Researcher: The target is a CsbD family protein from a Tissierellia bacterium. Its site is largely helical, mixing aromatic and charged side chains.

Target sequence: MGDKVENKFDQAKGWMKEKWGWLTDDDFLEMEGKAEKIKAKVKDHYGDAKWEAEYDEFTREYPEYK

Starting minibinder, 81 residues in three helices: MSPLDRMLDILEDILDELEELNRRGGGKKSKKKEEALARARQEQQEIREELEETGEETSERIRIRLIALFIIIMSIIQALA

Modelled complex:
Amino acid sequence: MGDKVENKFDQAKGWMKEKWGWLTDDDFLEMEGKAEKIKAKVKDHYGDAKWEAEYDEFTREYPEYK
Amino acid sequence: MSPLDRMLDILEDILDELEELNRRGGGKKSKKKEEALARARQEQQEIREELEETGEETSERIRIRLIALFIIIMSIIQALA
């Protein structure tokens, strides 16, 4: 993966931690289950229905990215 | 420039680079990824339009959409790795 993508992604992670104060470094660790900690915290914070309303549309069309 | 506009700019730059990397990869796998990237770019543009129309930096919907887009892009990065 190119250095430009990694640098920009790190910037996005830092920005997200600043603006969503309930996210931590551990939530962004690449793990089996593809960001399951972030998904769980978003669902806890906003509610399952609101999260699934925005996420399910994409994963329905592209299930390999679920 | 709003703080959410900055995040949208970062994600746009990532999408630009991913589209270039995917194009260099070629093949049928790259076309399926190309379609996923185009959908992610569409989502990024829709979020920016919603932010511009409402002007609401604290909108829960915009914030949830941004987190969802971030995770989708992360998944695409992993698929291109």

Modeller: All structures and binding outcomes here are computed, not measured.

Researcher: The first trial is Ala68Trp, in binder helix 3, where alanine rests against target Trp51 and Tyr55. Does it leave binding unchanged?

Modeller: No, predicted binding drops sharply, and no reliable pose emerges. Tryptophan is probably too large to fit against those rings.

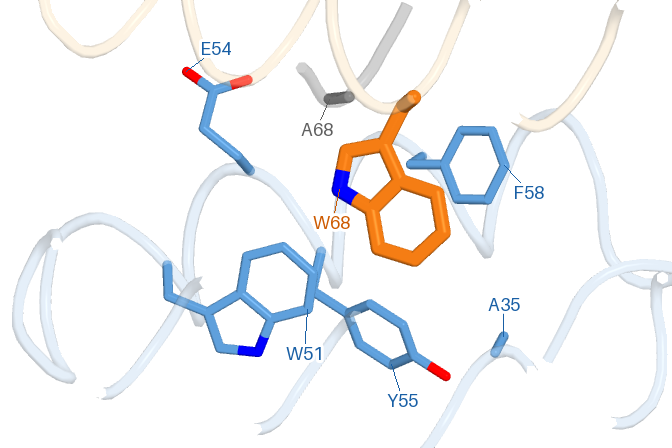
Ala68Trp near target Trp51 and Tyr55, with the old side chain gray, the new one orange and target residues blue. Each close-up shows one of several predicted models, with close polar atoms joined by dashes; the text follows the consensus of the predictions, so the two can differ.

Researcher: In helix 3, Arg63 touches target Trp20. Compared with the working design, does Arg63Gln improve binding?

Modeller: Yes, predicted binding improves, and the edit is kept. Glutamine retains that contact and hydrogen-bonds to target Tyr46. A neutral amide may suit this aromatic edge better than a long, charged side chain.

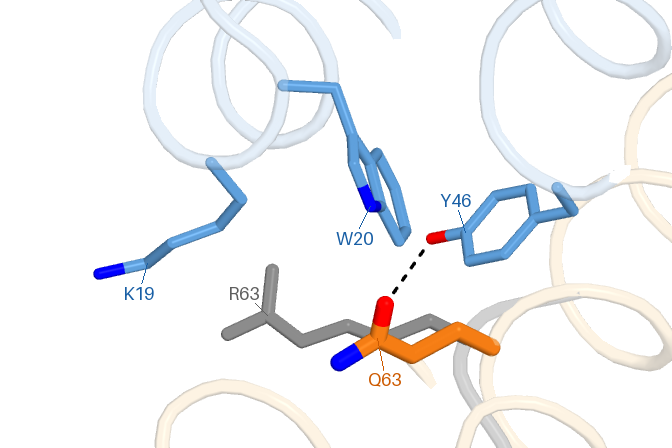
Arg63Gln beside target Lys19, Trp20 and Tyr46.

Researcher: Next come Arg6His and Glu17Gly in helix 1, with Leu69Phe in helix 3. On the target, Arg6 grazes Trp15, Glu17 meets Lys4 and Val5, and Leu69 meets Phe58. How does this variant stack up?

Modeller: Behind the working design in predicted binding. Binder His6 and Phe69 hold no steady contact, and Gly17 only brushes target Val5. Glycine may also loosen the helix.

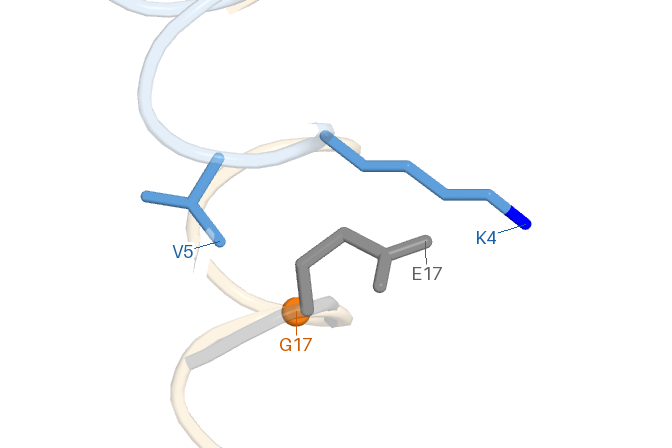
Glu17Gly beside target Lys4 and Val5.

Researcher: Arg39 in helix 2 contacts target Phe58 and Tyr62. In helix 3, Arg65 meets target Glu54, and Phe70 nestles among target Phe9, Ala12, Lys13, Met16 and Phe28. Do Arg39His, Arg65His and Phe70Arg leave binding unchanged?

Modeller: No, modelled binding falls steeply, with no dependable pose. Putting arginine's charge into a greasy pocket is a likely cause, though no edit is isolated.

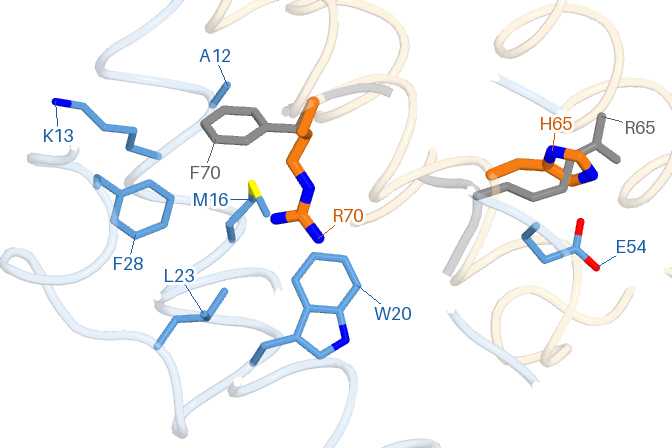
Phe70Arg and Arg65His overlaid on the earlier pose, near target Met16, Phe28 and Glu54.

Researcher: Ile14 in helix 1 touches target Lys8 and Phe9. In helix 3, Arg61 salt-bridges to target Glu54, and Gln63 contacts target Trp20 and Tyr46. Do Ile14Leu, Arg61Ile and Gln63Asn improve binding?

Modeller: No, predicted binding is on a par, so the working design stays. Leucine adds target Val5, isoleucine touches Glu54 without the bridge, and asparagine hydrogen-bonds to Trp20 instead of Tyr46. Gains and losses may cancel.

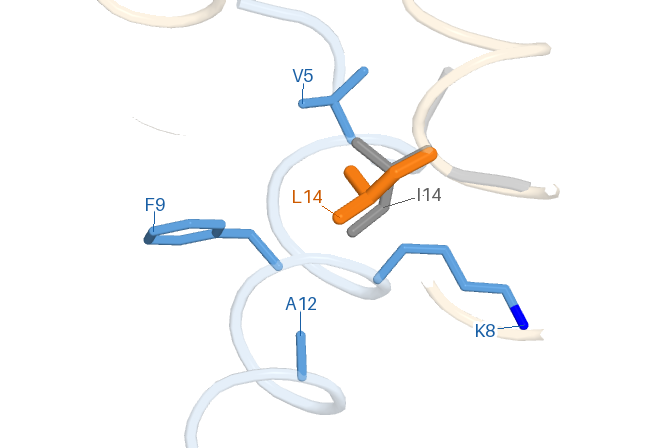
Ile14Leu among target Val5, Lys8 and Phe9.

Researcher: How do Glu17Lys, Arg65His and Leu69Trp stack up? The old residues touch target Lys4 and Val5, Glu54, and Phe58, respectively.

Modeller: Far behind in predicted binding. Lysine keeps only target Val5, histidine leaves Glu54 for Phe58, and tryptophan also meets Phe58. Adding positive charge near target Lys4 while removing it near Glu54 may spoil the charge match.

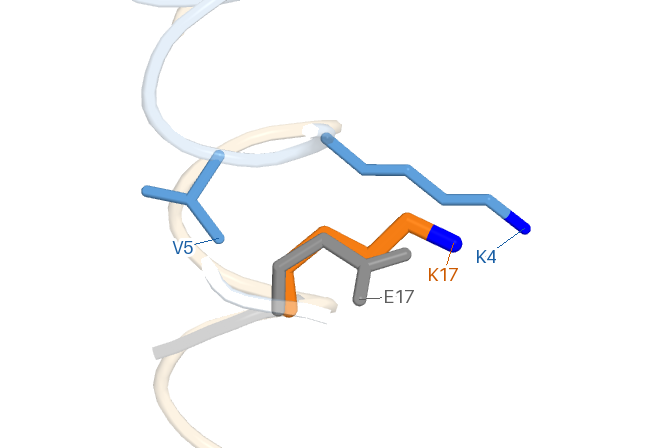
Glu17Lys beside target Lys4 and Val5.

Researcher: Glu43 in helix 2 lies against target Phe58. Does Glu43Val leave binding unchanged?

Modeller: No, computed binding goes far down. Valine still touches Phe58, but contacts elsewhere vanish, including binder Ile72 with target Tyr55. The local contact doesn't explain this; valine's poor helix-forming tendency might contribute.

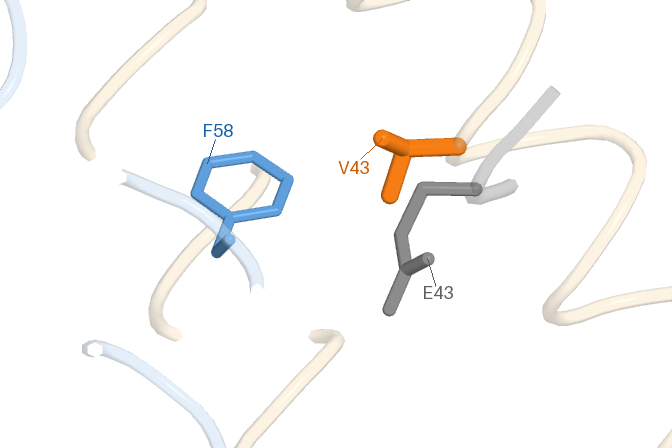
Glu43Val beside target Phe58.

Researcher: In helix 1, Ile10 touches target Gln11 and Ala12, and Asp13 salt-bridges to target Lys8. Do Ile10Leu and Asp13Pro, with Phe70Tyr in the target's Phe9 pocket, improve binding?

Modeller: No, predicted binding declines greatly, and the binder's placement is uncertain. Proline lacks the backbone hydrogen a helix needs, making it the likeliest culprit.

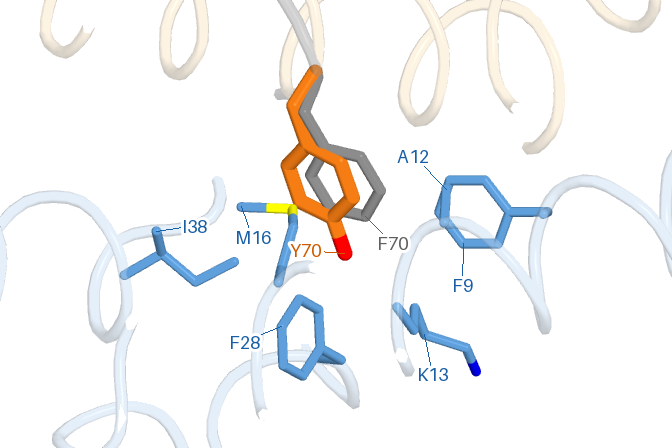
Phe70Tyr overlaid on the earlier pose, near target Phe9, Met16 and Phe28.

Researcher: Leu21 in helix 1 grazes target Gly2 and Val5. In helix 3, Ile64 sits among target Tyr46, Lys50, Trp51 and Glu54, and Ala68 against Trp51 and Tyr55. How do Leu21Val, Ile64Lys and Ala68Gly compare?

Modeller: Far behind the working design, as predicted, with no trustworthy pose. Lysine and glycine probably weaken the nonpolar packing around target Trp51.

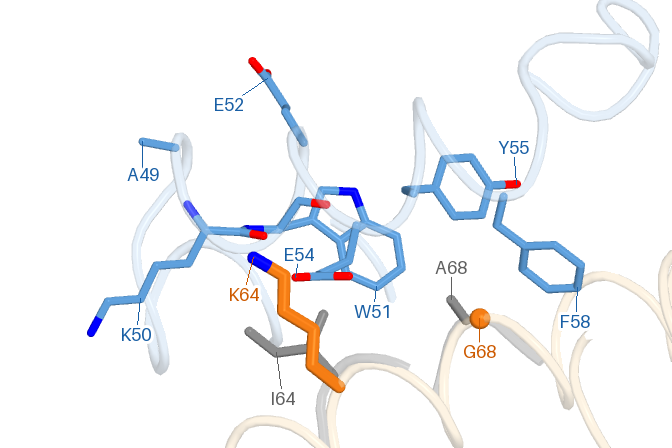
Ile64Lys and Ala68Gly overlaid on the earlier pose, near target Lys50, Trp51 and Tyr55.

Researcher: Do Ile10Ala, Asp13Glu and Arg65Phe leave binding unchanged? The originals meet target Gln11 and Ala12, Lys8, and Glu54, respectively.

Modeller: No, modelled binding goes down. Alanine touches target Trp15 instead, glutamate keeps the Lys8 bridge, and phenylalanine meets Glu54 and Phe58. Losing bulk at binder position 10 or charge at 65 could be responsible.

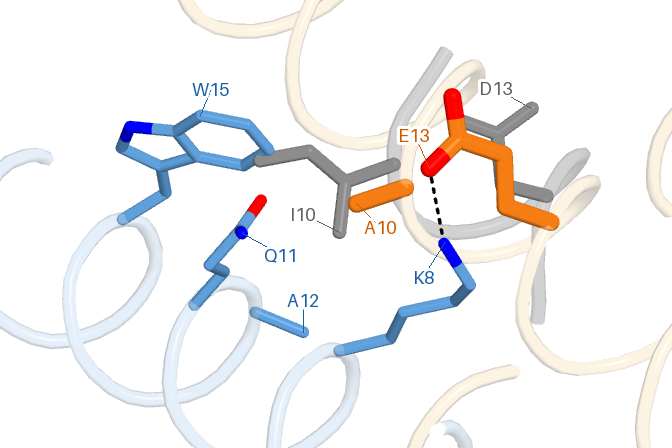
Ile10Ala and Asp13Glu near target Lys8, Gln11, Ala12 and Trp15.

Researcher: Does Ile14Gln, replacing the isoleucine against target Lys8 and Phe9, improve binding?

Modeller: No, predicted binding declines sharply. Glutamine hydrogen-bonds to the backbone of target Val5 but loses Phe9. The polar bond apparently cannot replace hydrophobic contact with that ring.

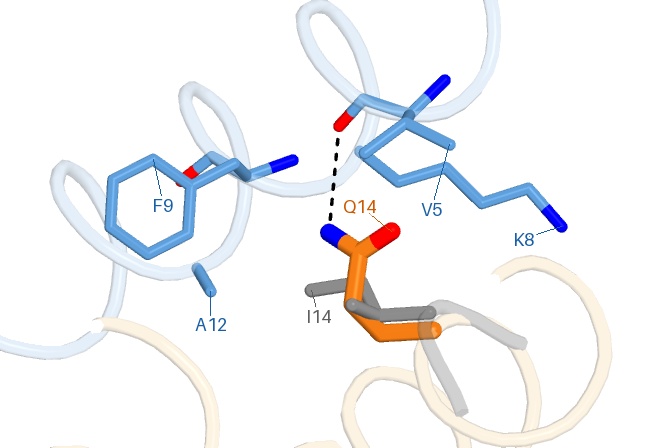
Ile14Gln among target Val5, Lys8 and Phe9.

Researcher: In helix 3, Ile67 touches target Met16, Trp20 and Val42; Ala68, target Trp51 and Tyr55; and Ile77, target Met1, Val5 and Phe9. How do Ile67Val, Ala68Ile and Ile77Lys stack up?

Modeller: Roughly level in predicted binding, so they aren't kept. Valine trades target Met16 for Trp51, isoleucine adds Glu54 and Phe58, and lysine salt-bridges to Glu6 while retaining Phe9. These positions seem to allow some variation, at least together.

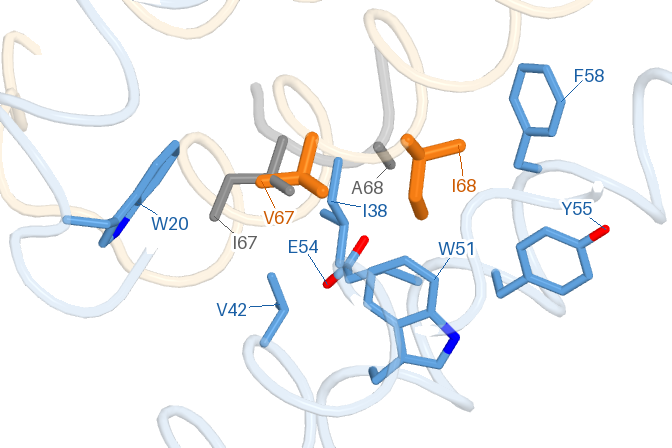
Ile67Val and Ala68Ile near target Trp20, Val42, Trp51 and Tyr55.

Researcher: Ile71 in helix 3 fits among target Ala35, Ile38, Lys39 and Trp51. Does Ile71Tyr leave binding unchanged?

Modeller: No, computed binding plunges, leaving no convincing pose. The pocket is probably too tight for tyrosine's ring and hydroxyl.

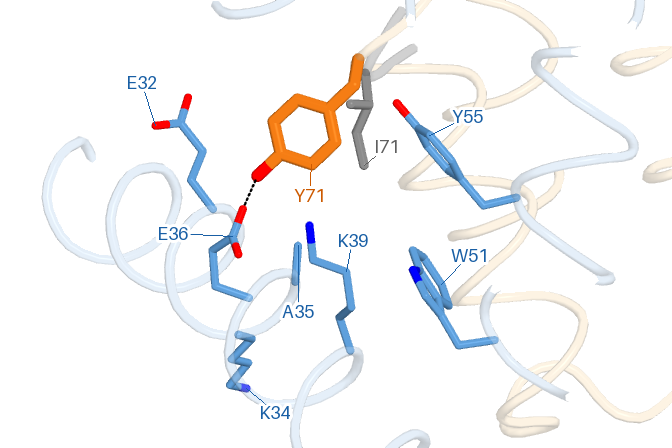
Ile71Tyr near target Ala35, Lys39 and Trp51.

Researcher: Along helix 3, Phe70 fills the target's Phe9 pocket, Ile73 has no steady contact, and Ile77 touches target Met1, Val5 and Phe9. Do Phe70Tyr, Ile73Leu and Ile77Ala improve binding?

Modeller: Yes, predicted binding improves, and all three join the working design. Leucine now reaches target Phe9. Tyrosine and alanine also touch it, though they lose Lys13 and Val5, respectively. Better packing around that ring may explain the gain, and tyrosine here is evidently tolerable.

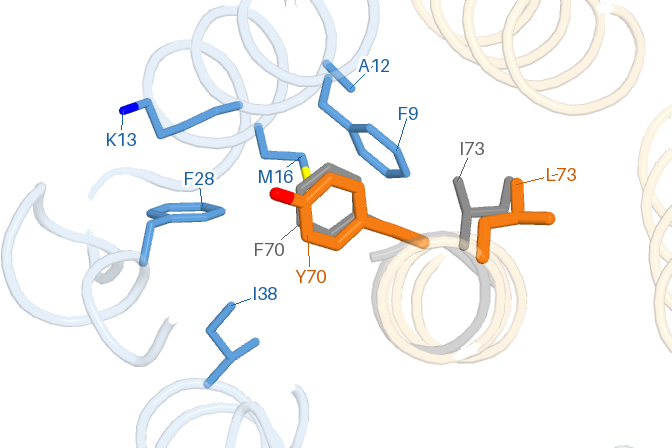
Phe70Tyr and Ile73Leu near target Phe9, Met16 and Phe28.

Researcher: Ala36 in helix 2 touches target Tyr62 and Tyr65, Arg65 meets target Glu54, and Tyr70 occupies the pocket. How do Ala36Met, Arg65Gln and Tyr70Phe compare?

Modeller: Roughly level in modelled binding, and not carried forward. Methionine adds target Phe58, glutamine hydrogen-bonds to Glu54, and phenylalanine adds Lys13 and Met31. Lost hydrogen bonds to target Tyr62 and Tyr65 may offset this.

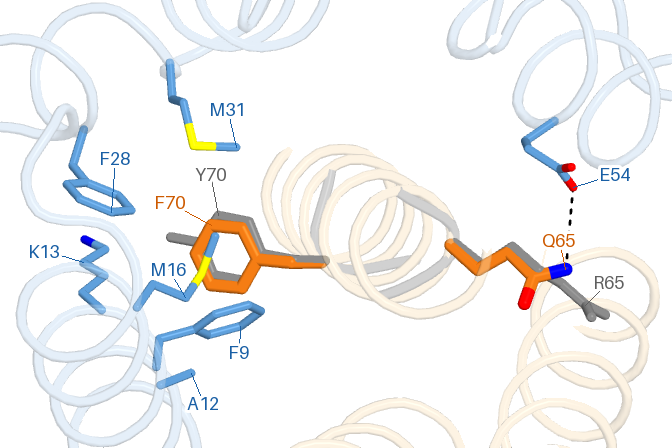
Tyr70Phe and Arg65Gln near target Phe9, Met31 and Glu54.

Researcher: Arg6 now touches target Trp15, and Glu43 target Phe58. Glu60 in helix 3 meets target Tyr46 and salt-bridges to Lys50. Do Arg6Lys, Glu43Leu and Glu60Pro leave binding unchanged?

Modeller: No, predicted binding falls heavily, and the pose shifts. Lysine has no steady contact, leucine adds target Tyr62 and Tyr65, and proline meets Lys50, Trp51 and Glu54. The lost bridge and altered pose probably outweigh the new packing.

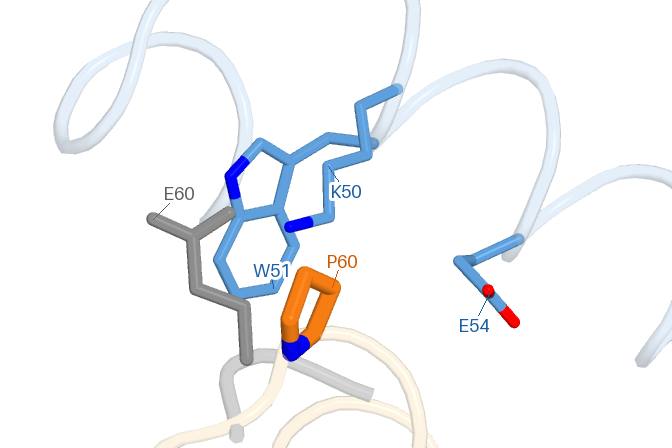
Glu60Pro near target Lys50, Trp51 and Glu54, with the old binder overlaid on the new pose.

Researcher: Leu18 in helix 1 touches target Val5. Lys33 in helix 2 grazes target Tyr65, which Ile76 in helix 3 rests against. Do Leu18Phe, Lys33Thr and Ile76Tyr improve binding?

Modeller: No, predicted binding declines. Phenylalanine adds target Phe9, threonine has no steady partner, and tyrosine keeps Tyr65. Binder helix 2 loses contacts with target Phe58, Tyr62 and Tyr65, perhaps displaced by the added bulk.

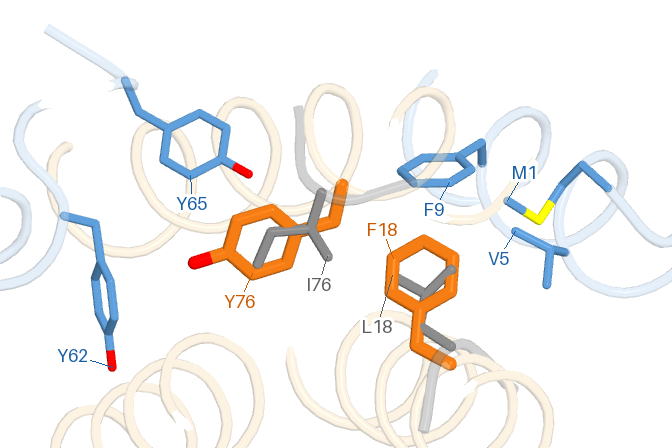
Leu18Phe and Ile76Tyr near target Val5, Phe9 and Tyr65.

Researcher: Glu43 touches target Phe58, while Tyr70 in the pocket and Met74 further along helix 3 both meet target Phe9. How do Glu43Gln, Tyr70Phe and Met74Phe stack up?

Modeller: Ahead in predicted binding, so they are kept. Binder Gln43 only brushes Phe58, but Phe70 adds target Lys13 and Met31, and Phe74 adds Met31 and Glu32. The two rings plausibly fill this hydrophobic patch better, though no single edit can be credited.

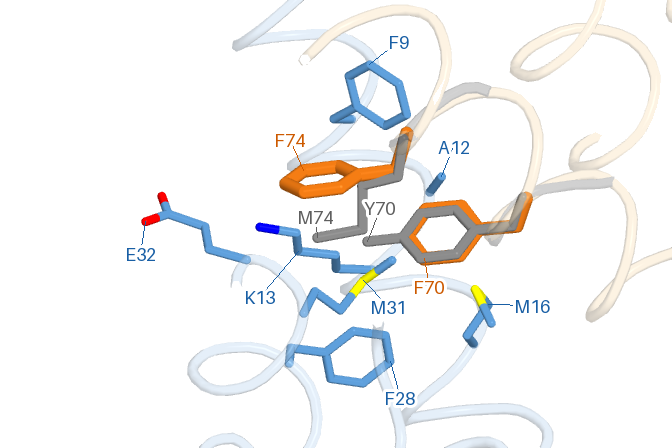
Tyr70Phe and Met74Phe near target Phe9, Phe28, Met31 and Glu32.

Researcher: Which design is best overall?

Modeller: This last one, predicted to bind far better than the start. It carries Glu43Gln, Arg63Gln, Ile73Leu, Met74Phe and Ile77Ala.

Final sequence: MSPLDRMLDILEDILDELEELNRRGGGKKSKKKEEALARARQQQQEIREELEETGEETSERIQIRLIALFIILFSIAQALA

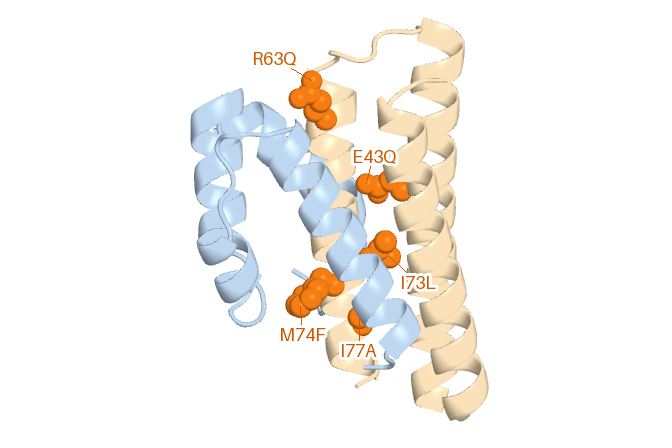
The final complex, with the target pale blue, the binder pale orange and side chains that differ from the start as orange spheres.

Researcher: What does this target want from a binder?

Modeller: The predictions favor a hydrophobic face on binder helix 3: aliphatic residues at 64, 67 and 71, a small or medium one at 68, and aromatic rings at 70 and 74 joining Leu73 around target Phe9. Binder position 14 should stay nonpolar. At the edges, they favor a neutral amide at 63, and the best design keeps salt bridges from binder Asp13 and Glu60 to target lysines, and from Arg39, Arg61 and Arg65 to target glutamates.

They disfavor tryptophan at binder position 68, tyrosine at 71, glutamine at 14 and valine at 43. Less certainly, since those edits come in groups, they also disfavor charges at 64 or 70, and proline or glycine within the helices.